Interviewer: The target is 3-ketosteroid-delta-1-dehydrogenase from Bacillales.

Target sequence: MAEERRSIKNYEDTYEMTRSGKIIAKRNGNEKVKKGDPYGFKRVHLYKDGGRNLFNTFELWKETFKDADESEFRGTK

Starting nanobody, numbered sequentially: QVQLQESGGGLVQAGGSLRLSCAASGRPLSLYSMGWFRQAPGKEREFVAAIDYDGGSTKYVDSVKGRFTISRDNSKNTVYLEMNSLKPEDTAVYYCGASLNETLNPLGEEWFNYWGQGTQVTVSS

Designer: Every structure and outcome here comes from computation, not from measurement.

Interviewer: The binder's CDR3 residue F112 grazes target K9. If F112A were the only difference, would predicted binding stay the same?

Designer: Yes, about the same. Alanine makes no lasting contact, and although a few other CDR3 contacts shift, the ring seems dispensable. The starting nanobody remains the working design.

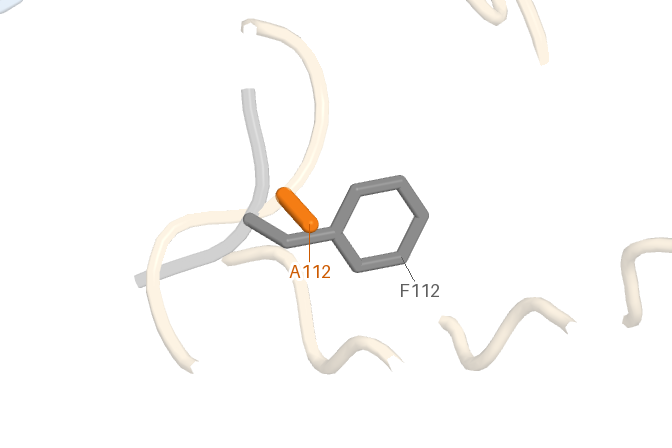
F112A, with no target residue near enough to draw; close-ups show old side chains gray, new ones orange and target residues blue. Throughout, dashed lines are the polar contacts of just the one model drawn; some don't hold up in repeat predictions, and the text doesn't count them.

Interviewer: In CDR3, L100 rests against target F55, E59 and E63, and E110 makes a backbone hydrogen bond to target N10. I can only afford mutants predicted to bind better. Does L100G with E110D qualify?

Designer: It doesn't; predicted binding drops sharply, and the complex has no reliable pose. Glycine removes a hydrophobic side chain, a plausible cause, but E110D could contribute.

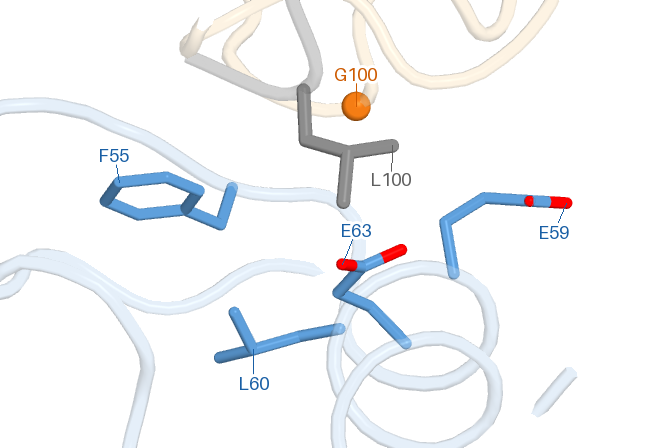
L100G beside target F55, E59, L60 and E63.

Interviewer: Does L100N with T103W improve predicted affinity? Besides that leucine, it replaces a CDR3 threonine that hydrogen-bonds to target N53.

Designer: No, predicted affinity is far poorer, and the binder's placement is uncertain. Polar asparagine may suit F55 badly, or tryptophan may crowd N53.

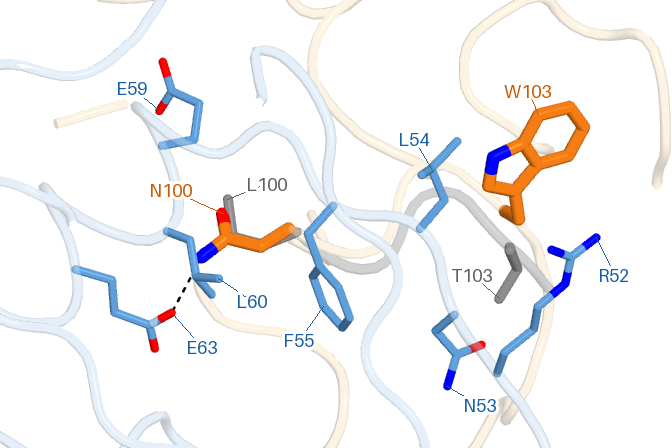
L100N and T103W near target N53, F55, E59 and E63.

Interviewer: In CDR1, L31 leans on target E59. How would you rate L31H?

Designer: Neutral, by the prediction, so it isn't kept. Histidine lies against target N56, while binder Y32 picks up E59, perhaps making up for the leucine.

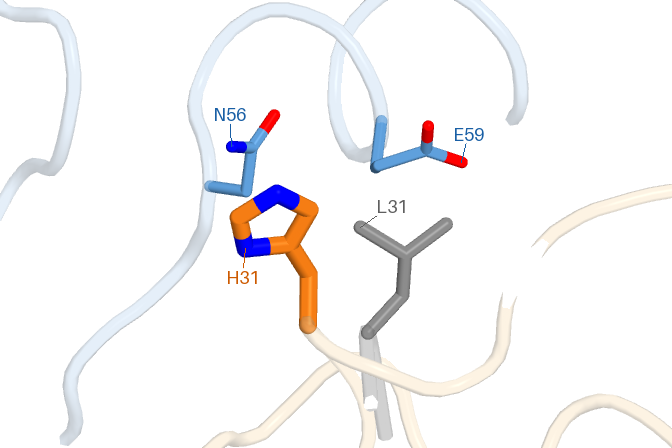
L31H with target N56 and E59.

Interviewer: N101 in CDR3 hydrogen-bonds to target N53 and nestles against it and F55. Does N101Q weaken predicted binding?

Designer: Yes, greatly, and no convincing pose emerges. Glutamine offers the same amide one carbon farther out, which suggests this site needs a precise reach.

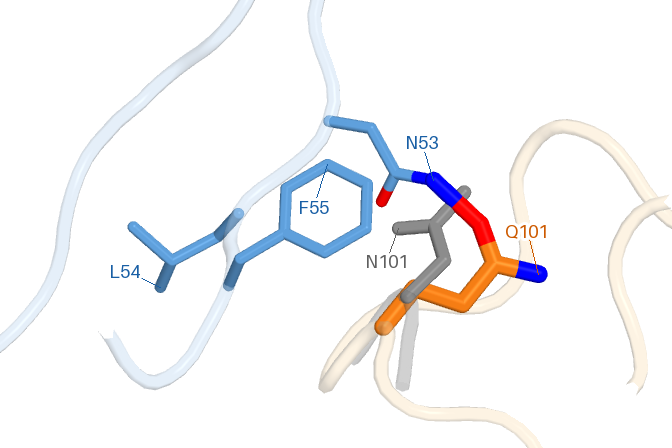
N101Q facing target N53, L54 and F55.

Interviewer: Also in CDR3, W111 covers target N10, Y11 and K48, and Y114 hydrogen-bonds to target E63. Does W111F with Y114L strengthen or weaken the modelled complex?

Designer: It weakens it severely, leaving the binding mode unresolved. Both side chains shrink and lose a hydrogen-bond donor, so I can't assign the loss to either.

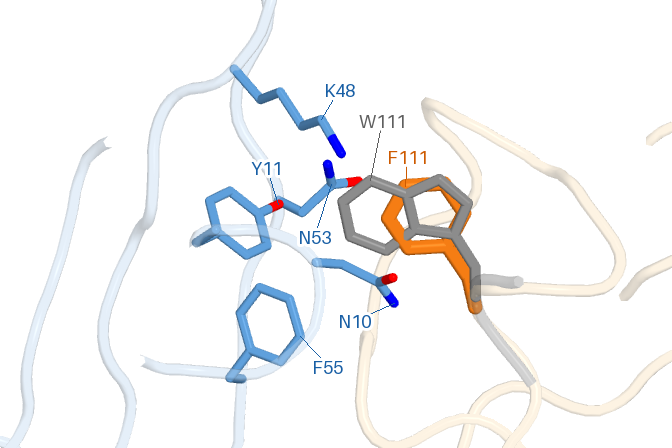
W111F near target N10, Y11 and K48.

Interviewer: The binder's Y53, in CDR2, just brushes target R43, and L100 sits on the target's F55 patch. With Y53K and L100Y, would predicted binding hold steady?

Designer: No, it would decrease, and the pose becomes doubtful. Lysine may repel R43, or tyrosine may be too bulky for the leucine's place.

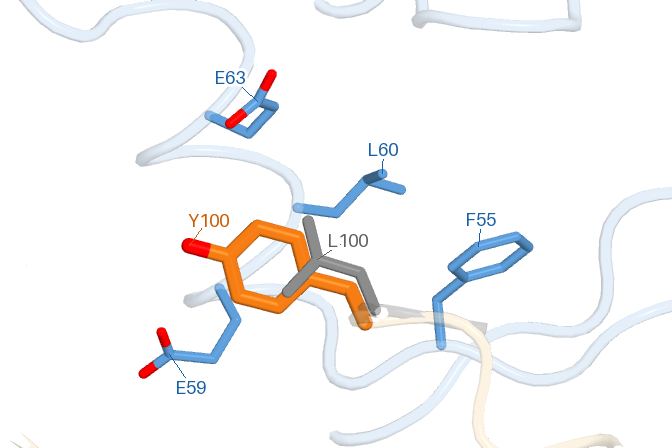
L100Y against target F55, E59, L60 and E63.

Interviewer: W111Y alone replaces the tryptophan lying over target N10, Y11 and K48. Does it earn a place in my budget?

Designer: It doesn't; predicted binding falls steeply, with no trustworthy pose. Evidently another aromatic ring is no automatic substitute, perhaps because its shape fits differently.

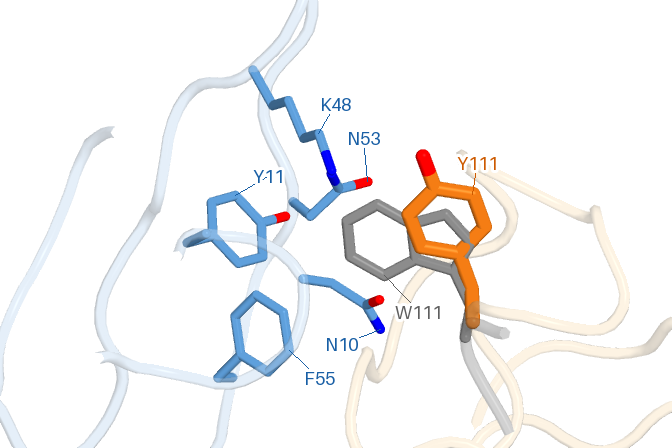
W111Y near target N10, Y11 and K48.

Interviewer: E102 in CDR3 forms a salt bridge with target R43 and touches target L54, pairing with its backbone. Does E102I, with W111N at that same tryptophan, give better predicted affinity?

Designer: Yes, better, and this becomes the working design. Isoleucine keeps the backbone bond and packs against R43 and L54, while N111 hydrogen-bonds to N10. Binder L31 and Y32 also gain hydrogen bonds, to target N56 and E59. Nonpolar packing may replace the salt bridge, and a small amide may fit where tyrosine doesn't, but neither swap is isolated.

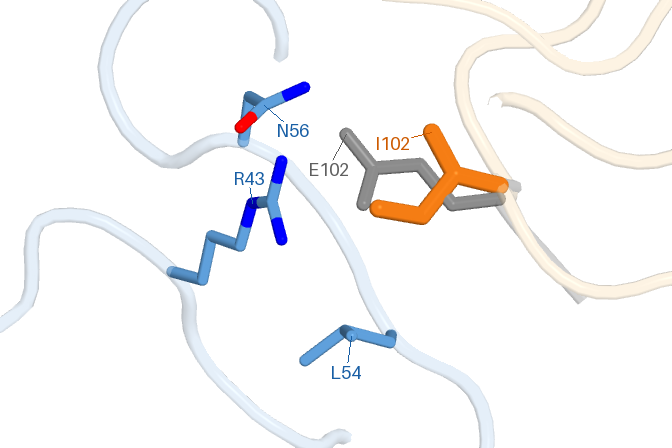
E102I beside target R43, L54 and N56.

Interviewer: In CDR1, R27 forms a salt bridge with target E59, near the like-charged target K62. L31 touches E59 and has that backbone bond to N56. What's your rating of R27K with L31T?

Designer: Harmful, most likely; predicted binding declines. Lysine keeps the salt bridge and threonine still meets E59, but the bond to N56 goes, as does Y32's to E59. Those losses may matter, though charge alone clearly doesn't explain the result.

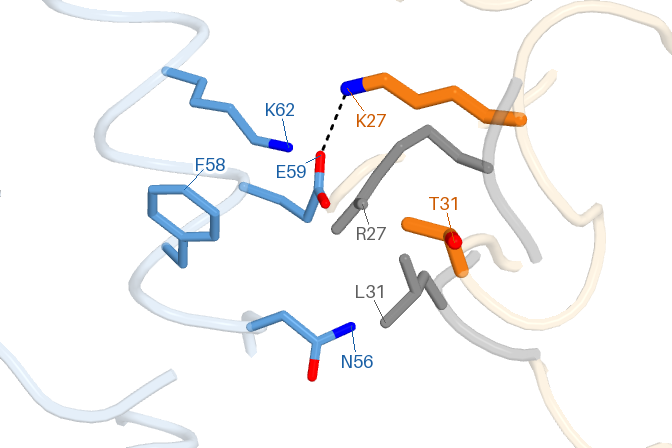
R27K and L31T near target N56, E59 and K62.

Interviewer: Does R27F with L31I, replacing the same two partners of E59, weaken predicted binding?

Designer: Yes, substantially. Isoleucine preserves the leucine's contacts, whereas phenylalanine finds no stable partner. I suspect the missing salt bridge, although both residues change.

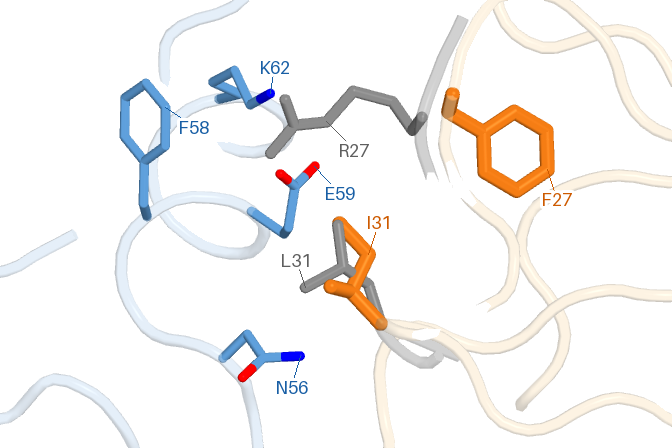
R27F and L31I near target N56, E59 and K62.

Interviewer: I102 lies against target R43 and L54, and N105, also in CDR3, only skims target N53. Does I102L with N105R strengthen or weaken the modelled complex?

Designer: It strengthens it, so both swaps join the working design. Leucine retains the earlier contacts and adds target F55, arginine reaches target G51, and binder T103 settles against N53 and L54. Broader coverage of these target strands probably helps, whichever swap matters more.

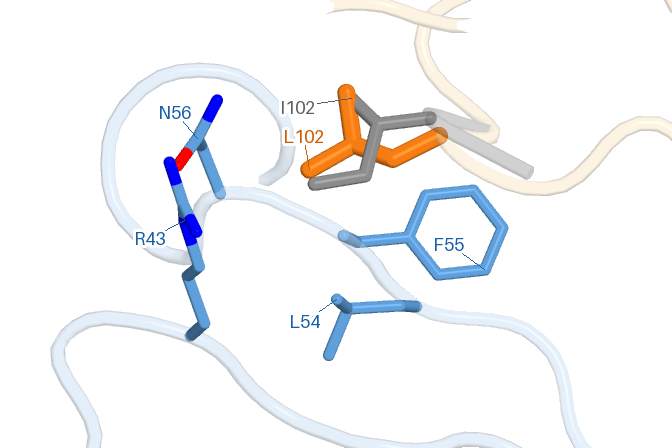
I102L with target R43, L54, F55 and N56.

Interviewer: Binder Y53 now touches and hydrogen-bonds to target R43, while L100 contacts target F55, L60 and E63. Would Y53E with L100H leave predicted binding unchanged?

Designer: No, it would fall a long way, with no dependable pose. Glutamate could in principle pair with R43, but the mutant gives up both the tyrosine ring and the leucine's hydrophobic fit. Either loss might be responsible.

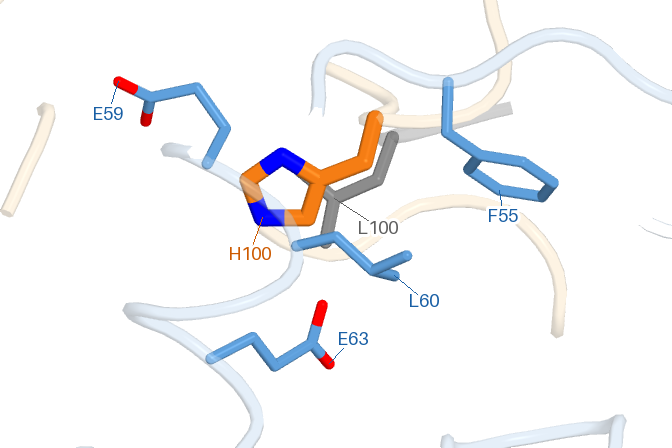
L100H beside target F55, E59, L60 and E63.

Interviewer: L31H with L100N replaces the leucines on target E59 and the F55 patch. Is that worth paying for?

Designer: It isn't; predicted binding is much weaker. H31 hydrogen-bonds to E59 and N100 to E63, but the packing on F55 and L60 disappears, along with CDR3's bonds to N10 and Y114's to E63. Since L31H alone is neutral in the starting nanobody, L100N is the likelier cause.

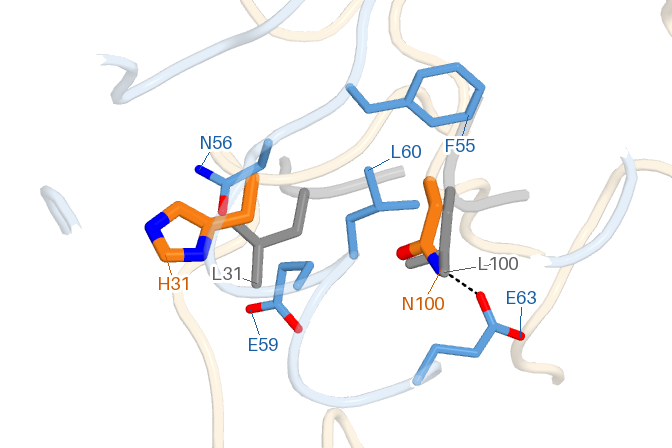
L100N and L31H near target F55, N56, E59 and E63.

Interviewer: Y114 touches target E63 and hydrogen-bonds to it. Does Y114F offer better predicted affinity?

Designer: No, about equal, so tyrosine stays. Without the hydroxyl, the ring hardly reaches E63, suggesting that this bond contributes little.

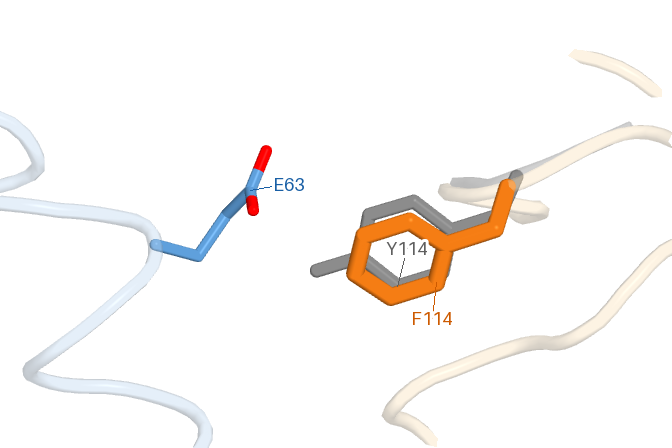
Y114F next to target E63.

Interviewer: P106 in CDR3 makes only glancing contact with target N53. How do you rate P106G?

Designer: Beneficial, according to the prediction, and it enters the working design. Glycine has no persistent target contact, but neighboring R105 now packs against N53, while T103 loses its hydrogen bond there. Removing proline's rigid ring may let the loop settle better.

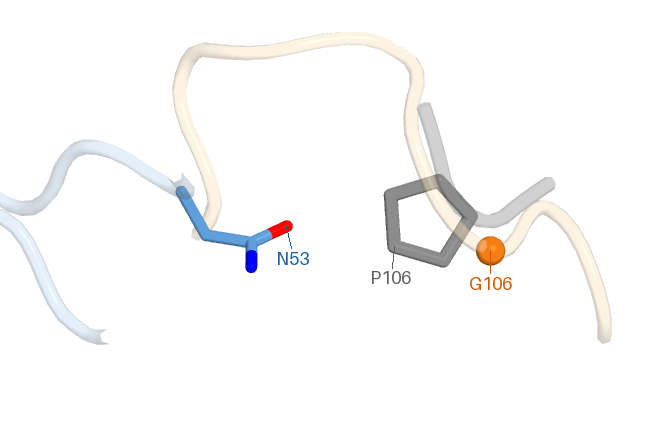
P106G near target N53.

Interviewer: F112 grazes target K9, and Y114 still bonds to target E63. Does combining F112A and Y114F weaken predicted binding?

Designer: No, it looks essentially unaffected, and neither swap is kept. The E63 bond goes and some CDR3 packing loosens, while binder E110 trades its bond to N10 for a salt bridge with target K48. These changes may roughly cancel.

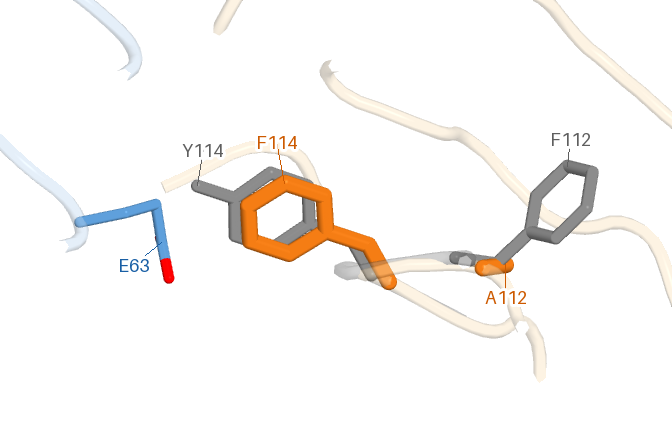
Y114F and F112A, with target E63.

Interviewer: Which design comes out best overall?

Designer: The one carrying E102L, N105R, P106G and W111N. It is predicted to bind far better than the start, with a confidently modelled interface.

Its sequence is: QVQLQESGGGLVQAGGSLRLSCAASGRPLSLYSMGWFRQAPGKEREFVAAIDYDGGSTKYVDSVKGRFTISRDNSKNTVYLEMNSLKPEDTAVYYCGASLNLTLRGLGEENFNYWGQGTQVTVSS

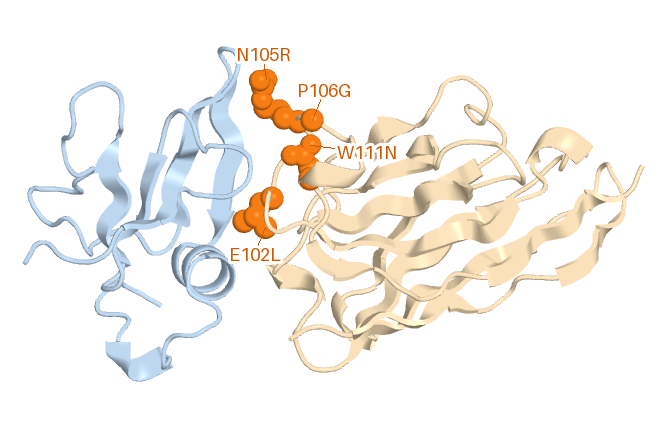
The final complex, with the target pale blue, the binder pale orange and side chains differing from the start as orange spheres.

Interviewer: What does this target want from a binder?

Designer: The predictions favor a CDR3 fitted closely around target N53, L54 and F55. That means leucine at binder position 100 for F55 and the adjoining helix, a short amide at 101 for N53, and an aliphatic side chain at 102, with its backbone paired to L54. T103 adds packing, R105 reaches G51, N53 and the backbone of K48, and a flexible glycine suits 106.

Around that core, they favor binder R27 and L31 at target E59, binder Y53 at target R43, and binder E110 and N111 hydrogen-bonding to target N10. The ring at 112 and the hydroxyl at 114 appear optional.

They argue against lengthening residue 101, putting tyrosine at 111 or losing the positive charge at 27, though that loss never appears alone. Above all, they discourage replacing L100: every mutant that does so fares worse, although each also carries a second swap.